The target is an Immunity protein 30 domain-containing protein from Bacillales: MDFSKFDELPDSLSKDTLEKYFNQIVDIYESAKDNVNYIELLEAIYQLSERQWHTYKILDDKIKHKIDTLIKNILDVNSYDLIDNATSIIAYLGLPESFKALQEMIKENPSEEVRELIEETIEELEGNVENPYSGLE

The starting binder is a nanobody (VHH), numbered sequentially along its chain: EVQLVESGGGVVQPGGSLRLSCAASGFTFRNKGMSWVRQAPGKGPEWVSRISSVGRATYYADSVKGRFTISRDNSKNTLYLQMNSLRPEDTALYYCARWQPFRTTIRSSSQGTLVTVSS

Predicted structure:
Amino acid sequence: MDFSKFDELPDSLSKDTLEKYFNQIVDIYESAKDNVNYIELLEAIYQLSERQWHTYKILDDKIKHKIDTLIKNILDVNSYDLIDNATSIIAYLGLPESFKALQEMIKENPSEEVRELIEETIEELEGNVENPYSGLE
Amino acid sequence: EVQLVESGGGVVQPGGSLRLSCAASGFTFRNKGMSWVRQAPGKGPEWVSRISSVGRATYYADSVKGRFTISRDNSKNTLYLQMNSLRPEDTALYYCARWQPFRTTIRSSSQGTLVTVSS
């Protein structure tokens, strides 16, 4: 599937339309796990996540959990680009299980560049990860 | 390696205009919201403006609203700040930064570009 179409979506989409797109991405991941480019997958999820954040509504629990599981399963401490996209998605959607997995990654001896990215994300989100609008206060 | 390089600063008179640029590399630019932050001499950092990853949503601090315009060109990996009707209080070192939805918006090792508004 061509993920680049998600760059062309309107900035303002309804919650229901976004939920449909998130479900489509999960279906792609589940049907072709080892044959999908994870960076391209995360870039598409990023574009949906930013739009979801601008609705000022939290994604429904069922689809949020599926995305959380997807992100957790593909995290790779050795990929700066993957972690960089994932930290943004975690912050936009409020993903607690992926955040927890990110915290555990420090034990995997990441590069300094990845370690700094993870530590900054932890400092900014800890205690507030499930409320993606907490920074607006 | 993430790099953000600002340019376009200078000395202008009150009421003048400047356009700042920020060249980005080392990350997927179209997958990041971006911001401008400034720091006046002897002051802490002040958020100025931010823009969504595809450039359609923009936000401004009250102190610059109506005078400054943020924009981006994702094909050139470049962020812009058009500053009009400049005032002496706009004098500051201006930085671009990658924006995140959490409380801290500054993730930059850049040196910034100096804007001085004086007669």
């Amino acid at each position: 599937m061509d993920f680049s179409k998600f760059d062309e979506l309107p900035d303002s989409l309804s919650k229901d339309t976004l939920e449909k797109y998130f479900n489509q991405i999960v279906d792609i991941y589940e049907s072709a796990k080892d044959n999908v480019n994870y960076i391209e997958l995360l870039e598409a999820i990023y574009q949906l996540s930013e739009r979801q954040w601008h609705t000022y509504k939290i994604l429904d629990d069922k689809i949020k959990h599926k995305i959380d599981t997807l992100i957790k399963n593909i995290l790779d401490v050795n990929s700066y680009d993957l972690i960089d996209n994932a930290t943004s998605i975690i912050a936009y959607l409020g993903l607690p299980e992926s955040f927890k997995a990110l915290q555990e990654m420090i034990k995997e001896n990441p590069s300094e560049e990845v370690r700094e990215l993870i530590e900054e994300t932890i400092e900014e989100l800890e205690g507030n990860v499930e409320n993606p609008y907490s920074g607006l206060e | 390696e993430v790099q953000l390089v600002e340019s376009g600063g200078g000395v202008v008179q009150p009421g003048g205009s400047l356009r700042l640029s920020c060249a980005a590399s080392g990350f997927t630019f179209r997958n990041k919201g971006m911001s401008w932050v400034r720091q006046a001499p002897g002051k802490g950092p002040e958020w100025v403006s931010r823009i969504s990853s595809v450039g359609r949503a923009t936000y401004y601090a009250d102190s610059v609203k109506g005078r400054f315009t943020i924009s981006r060109d994702n094909s050139k990996n470049t962020l812009y700040l058009q500053m009009n009707s400049l005032r002496p209080e706009d004098t500051a070192l201006y930085y671009c930064a990658r924006w995140q939805p959490f409380r801290t918006t500054i993730r930059s090792s850049s040196q910034g570009t100096l804007v001085t508004v004086s007669s």

All complexes described here are computer models, and the binding outcomes are predicted from them rather than measured.

Round 1 makes three mutations in the binder: R30P, N31S and S52K. Arg30 forms salt bridges with the target's Asp7 and Glu43, Asn31 hydrogen-bonds to target Gln47 and Asn85, and Ser52 only grazes the surface. The set is predicted to be strongly deleterious, so the starting design remains the incumbent. No reliable binding mode emerges. Lost salt bridges, a loop constrained by proline or crowding by lysine could each be responsible.

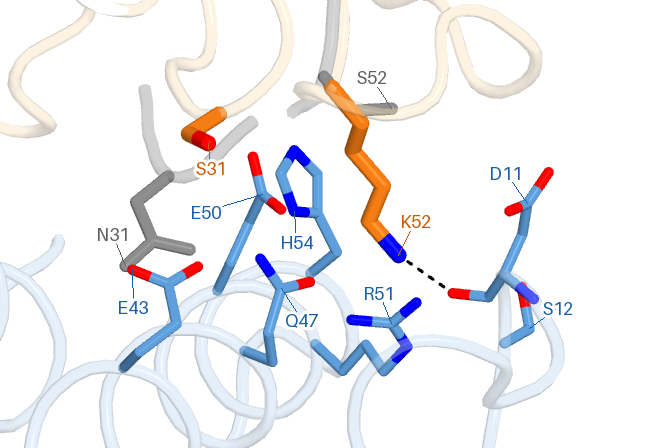
N31S and S52K near target Glu43, Gln47 and Glu50, with old side chains in gray, new ones in orange and target residues in blue. The close-ups each come from a single predicted structure, whose polar contacts are dashed; the description keeps to bonds found in a majority of the models.

Round 2 tries G33R, at a glycine whose backbone hydrogen-bonds to the target's Tyr46. This is predicted to be highly deleterious, and the nanobody can no longer be placed with confidence. With the backbone so close to the target, there is probably too little room for an arginine.

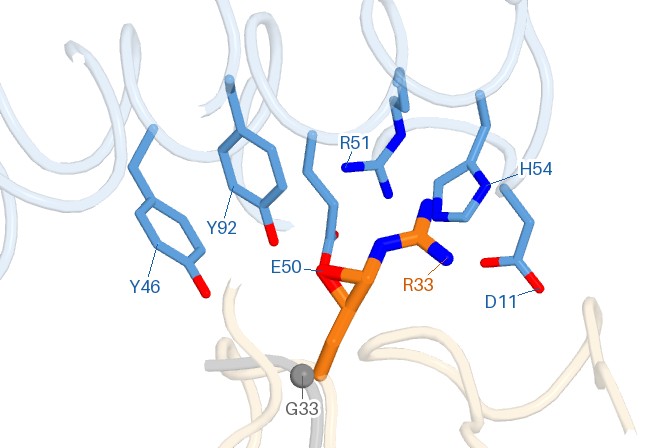
G33R beside target Tyr46, Glu50 and His54.

In round 3, R98A replaces the arginine at the base of CDR3, the third binding loop, where it pairs with target Asp84. The prediction is a strongly deleterious effect. The variant's contacts are uncertain, but alanine cannot make that salt bridge, and the arginine may also help support the loop.

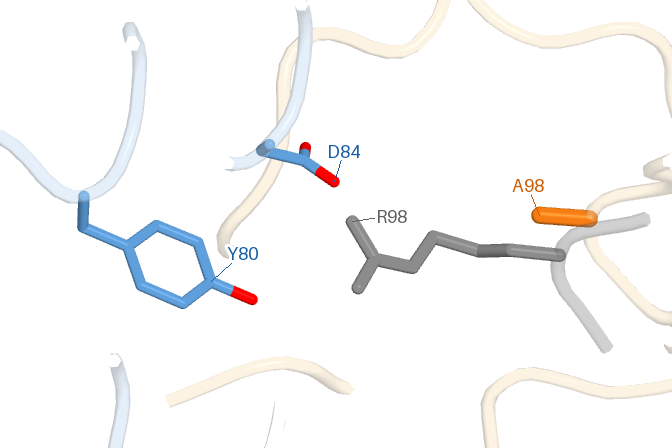
R98A with target Tyr80 and Asp84.

Round 4 tests R56D. The binder's Arg56 lies against target Asp11 and hydrogen-bonds to it and to the backbone of target Leu9. Reversing the charge is predicted to be severely deleterious. The complex is poorly defined, plausibly because the new carboxylate and Asp11 repel each other.

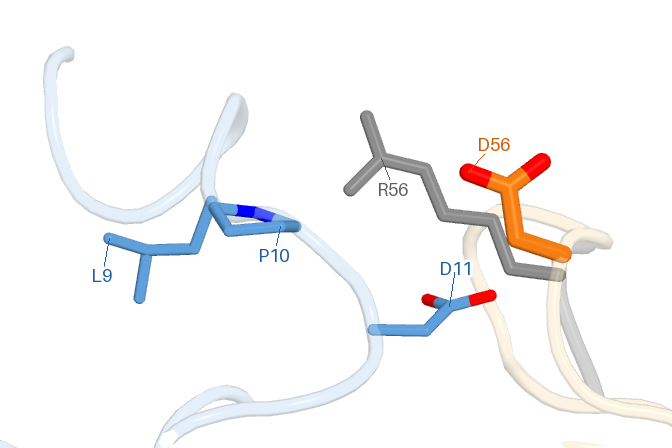
R56D next to target Leu9, Pro10 and Asp11.

Round 5 brings R103L, at a CDR3 arginine that has no consistent partner in the incumbent complex. The mutation is predicted to be neutral and is not kept. Leu103 settles against target Glu124, while the binder's Phe102 loses its contact with that same residue, so one contact may simply be replacing another.

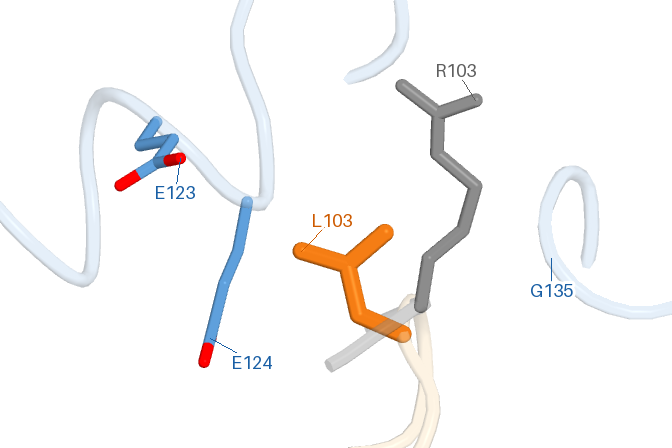
R103L near target Glu123 and Glu124.

Round 6 is N31I. The binder's Asn31 rests on target Glu43 and Tyr46 and hydrogen-bonds to Tyr46, Gln47 and Asn85. Isoleucine is predicted to be neutral, and the incumbent stays. Ile31 lies against Glu43, Tyr46 and Gln47 without those hydrogen bonds, and its neighbors adjust: binder Thr28 reaches target Glu43, Lys32 gains contacts with target Tyr46 and Asn85, and Arg30 loses its bonds to Glu43 and Gln47. The new contacts seem to offset the lost polar ones.

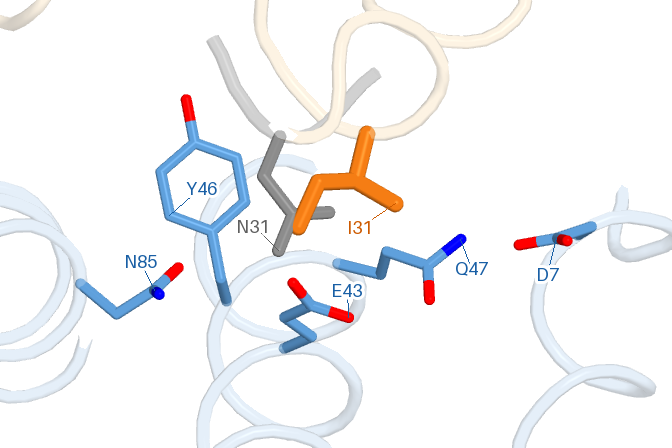
N31I among target Glu43, Tyr46, Gln47 and Asn85.

Round 7 combines R56I, P101N and R103T. Arg56 touches target Leu9 and Asp11, Pro101 sits on a hydrophobic patch formed by target Trp53, Ala91 and Tyr92, and Arg103 has no regular contact. Together they are predicted to be deleterious. There is no trustworthy pose to inspect. A polar asparagine on that patch is a reasonable suspect, although its effect cannot be separated from the other two.

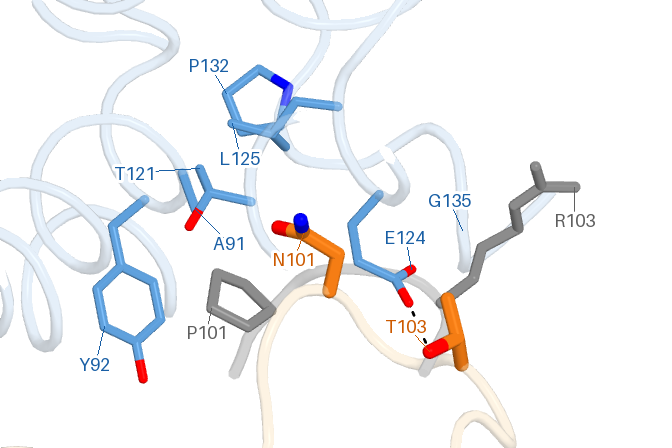
P101N and R103T with target Ala91, Tyr92, Glu124 and Leu125.

Round 8 introduces S53T, R98Y and R107T. Ser53 rests on target Tyr46 and hydrogen-bonds to Glu50, while Arg98 and Arg107 pair with target Asp84 and Glu120, respectively. A strongly deleterious result is predicted, with no settled binding geometry. Removing two salt bridges to an acidic surface is a likely cause, and round 3 suggests that losing Arg98 could be enough.

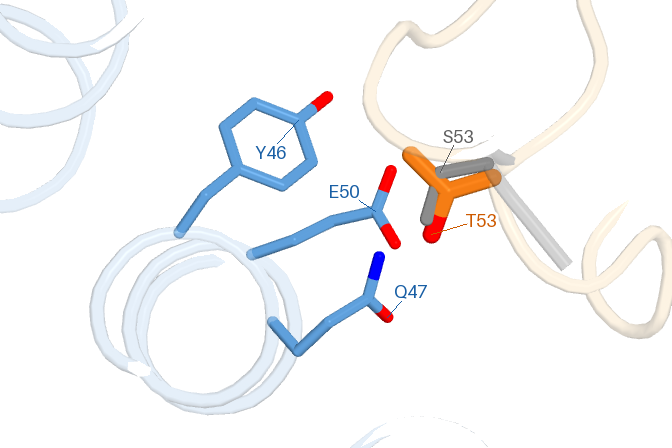
S53T laid onto the earlier design's pose, beside target Tyr46, Gln47 and Glu50.

In round 9 the mutation is K32N, at a lysine that forms a salt bridge with target Asp84 and hydrogen-bonds to its backbone and to Ser88. It is predicted to be neutral, leaving the incumbent in place. Asn32 only brushes target Tyr46. Elsewhere, binder Asn31 gains a hydrogen bond to the backbone of target Glu43 and binder Gln100 meets Ser88, while hydrogen bonds to target Asp11 and His54 disappear. Of the two binder residues paired with Asp84, Lys32 appears much easier to spare than Arg98.

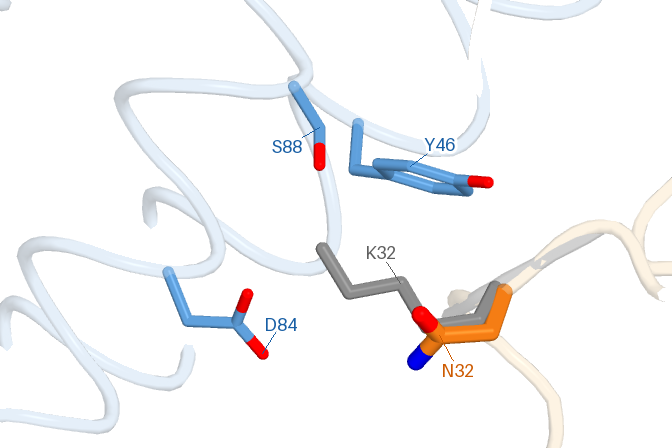
K32N with target Tyr46, Asp84 and Ser88.

Round 10 tries A57L, at an alanine that just skims target Asp11. Leucine is predicted to be beneficial, and this variant becomes the incumbent. Leu57 fits against both Asp11 and His54 of the target. Binder Arg56 exchanges its backbone hydrogen bond to Asp11 for a salt bridge, and binder Tyr59 loses its hydrogen bond to His54. The larger side chain probably fills space that alanine leaves empty.

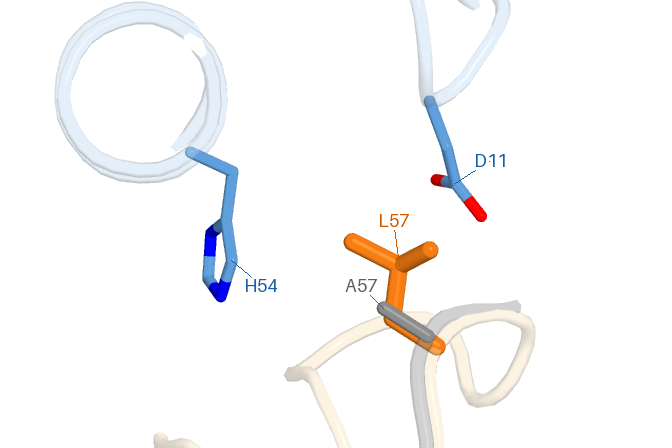
A57L with target Asp11 and His54.

Round 11 adds N31D, K32T and S53D to the Leu57 design. Asn31 contacts target Glu43, Tyr46, Gln47 and Asn85, Lys32 bonds to target Asp84 and Ser88, and Ser53 bonds to target Gln47 and Glu50. The trio is predicted to be highly deleterious and gives no dependable complex. Adding two negative charges and removing a positive one probably sets up repulsion with the nearby target carboxylates.

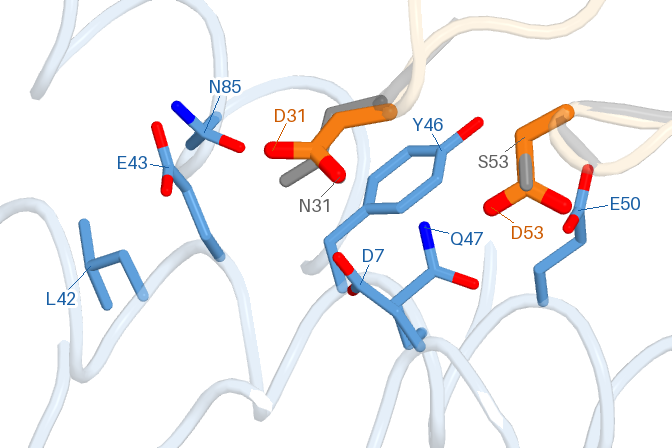
N31D and S53D laid onto the earlier design's pose, near target Glu43, Tyr46, Gln47 and Glu50.

Round 12 groups G33K, R50E and R98E. The Gly33 backbone bonds to target Tyr46, Arg50 now hydrogen-bonds to target His54, and Arg98 pairs with target Asp84. The predicted effect is severely deleterious, and the binder's placement is unresolved. Two earlier concerns recur, a long side chain at position 33 and the loss of Arg98, and the new glutamates are also likely a poor match for this acidic surface.

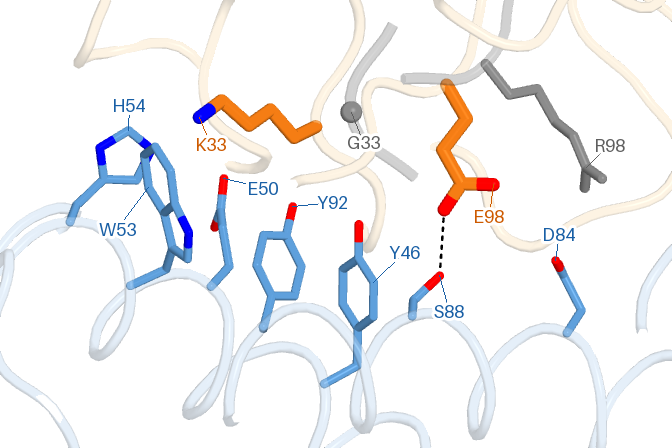
G33K and R98E with target Tyr46, Glu50 and Asp84.

Round 13 makes N31F, K32T and Y59W. Asn31 sits in its polar network around target Tyr46 and Gln47, Lys32 engages target Asp84 and Ser88, and Tyr59 leans on target His54. This combination is predicted to be strongly deleterious, with no clear pose to explain why. Positions 31 and 32 each tolerate a different single substitution, so the trouble may be the added aromatic bulk or the loss of both sets of polar contacts at once.

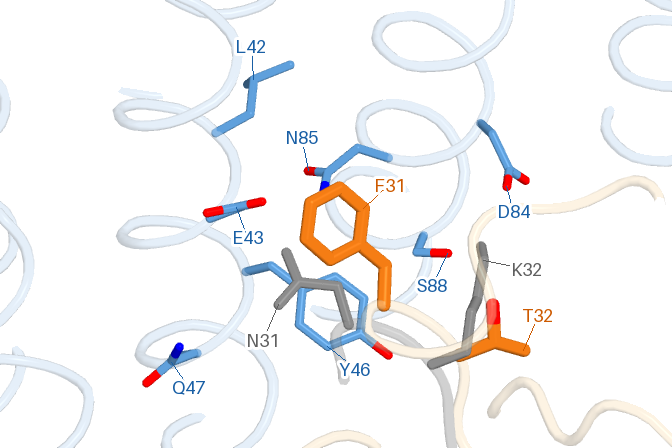
N31F and K32T near target Glu43, Tyr46, Asp84 and Ser88.

Round 14 combines G33A, S52T and F102G. Gly33 has its backbone bond to target Tyr46, Ser52 scarcely reaches target Glu50, and Phe102 lies across target Ala91, Glu124, Leu125 and Pro132. The set is predicted to be strongly beneficial, and all three mutations join Leu57 in the new incumbent.

Ala33 keeps the backbone bond, Thr52 presses against Glu50, and Gly102 makes only glancing contact with Glu124 and Leu125. Binder Gln100 now reaches target Ala91, while Leu57 loses contact with target Asp11. The methyl groups added at 33 and 52 may fill small gaps, and glycine may let CDR3 settle more comfortably despite losing the ring's contacts. None of the three is tested alone, so the credit belongs to the group.

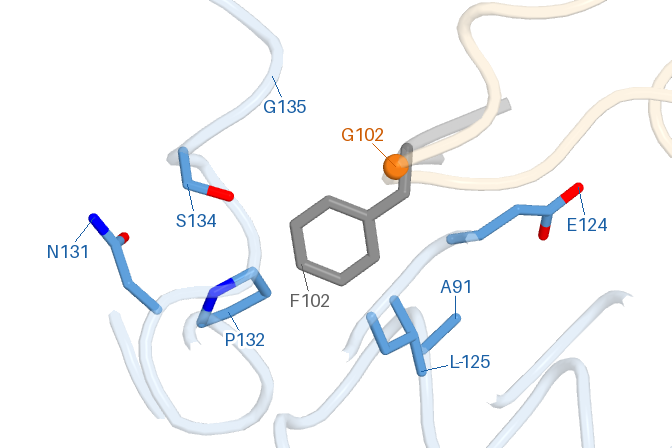
F102G with target Ala91, Glu124, Leu125 and Pro132.

Round 15 tests V54A, R56L and Y59V. Val54 lightly touches target Asp7, Gln47 and Arg51, Arg56 has its salt bridge with target Asp11, and Tyr59 rests on target His54. The outcome is predicted to be neutral, so none is carried forward. Ala54 stays marginal, Leu56 lies against Asp11 without the charge pairing, and Val59 has no lasting contact. This edge of the interface looks tolerant, which suggests that R56D suffers more from introducing aspartate than from losing arginine, although the backgrounds differ.

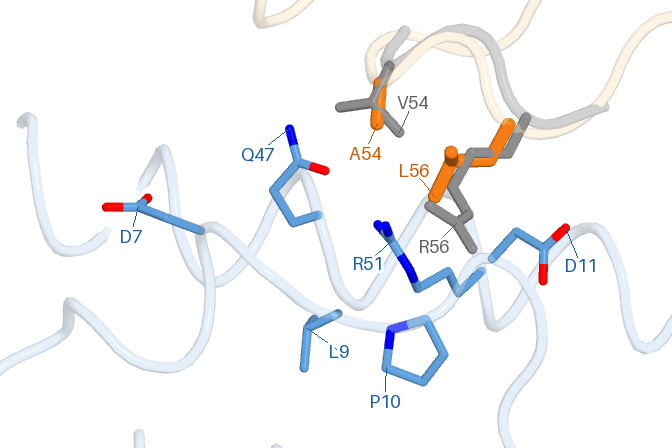
R56L and V54A near target Asp7, Asp11, Gln47 and Arg51.

Round 16 takes S53D by itself. The binder's Ser53 sits against target Tyr46 and hydrogen-bonds to Gln47 and Glu50. Aspartate is predicted to be highly deleterious, and no convincing complex results. Replacing a small hydroxyl donor with a carboxylate beside Glu50 probably turns an attraction into a repulsion, which could also account for round 11.

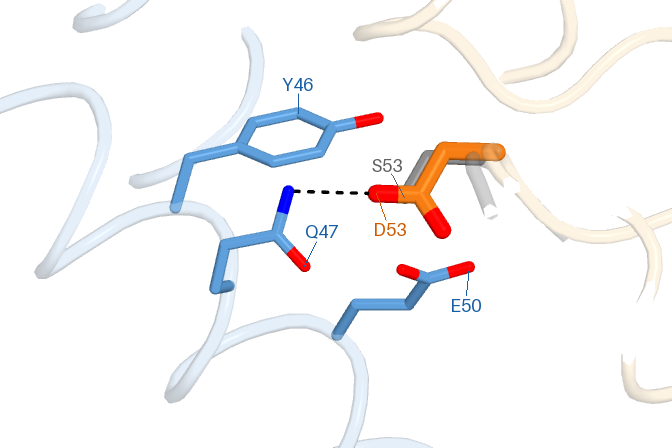
S53D beside target Tyr46, Gln47 and Glu50.

Round 17 is P101M, at the proline nestled against target Trp53, Ala91 and Tyr92. The mutation is predicted to be strongly deleterious. Met101 touches target Ala91 and Leu125 but loses both aromatic rings. Binder Gln100 also loses a hydrogen bond to target Ser88, and Arg103 loses the salt bridges it makes in the incumbent with target Glu120 and Glu124. Hydrophobicity alone seems insufficient here: the compact proline ring probably both fits the aromatic patch and holds the loop in shape.

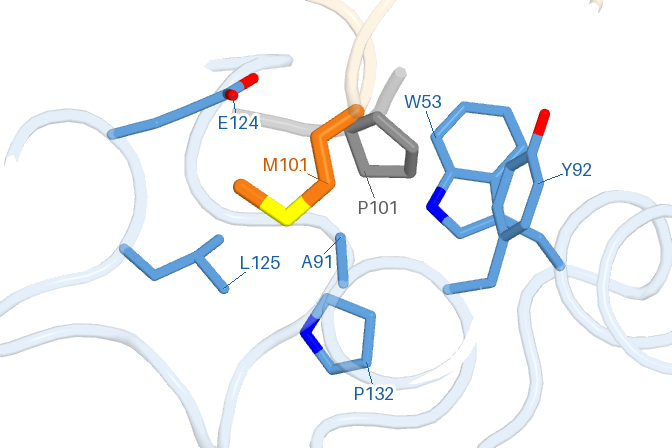
P101M with target Trp53, Ala91, Tyr92 and Leu125.

The best design overall is the round 14 variant, which carries G33A, S52T, A57L and F102G. Its interface is modelled with confidence, and it is predicted to be a far better binder than the start.

Its sequence is: EVQLVESGGGVVQPGGSLRLSCAASGFTFRNKAMSWVRQAPGKGPEWVSRITSVGRLTYYADSVKGRFTISRDNSKNTLYLQMNSLRPEDTALYYCARWQPGRTTIRSSSQGTLVTVSS

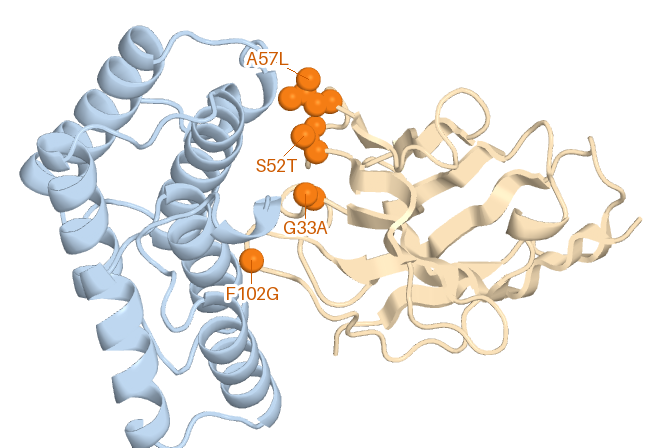
The final complex, with the target in pale blue, the binder in pale orange and side chains that differ from the start as orange spheres.

For this target, the predictions favor a binder that meets a largely helical, acidic surface with positive charge. Binder Arg98 opposite target Asp84 has the most direct support. Arg30, facing target Asp7 and Glu43, and Arg107, facing target Glu120, also look worth keeping, though they are changed only in combinations. The target's Trp53, Ala91 and Tyr92 patch is covered by binder Trp99, Gln100 and Pro101, with proline strongly preferred over methionine.

Around target Tyr46 and Glu50, the models favor small binder residues: serine at 53, and alanine at 33 with threonine at 52, the latter two supported only together with glycine at 102. Leucine is favored at 57, against target His54. Binder positions 31, 32, 54, 56, 59 and 103 each accept at least one substitution without a predicted gain. The predictions argue against acidic side chains at 53 or 56, long ones at 33, and giving up Arg98 or Pro101.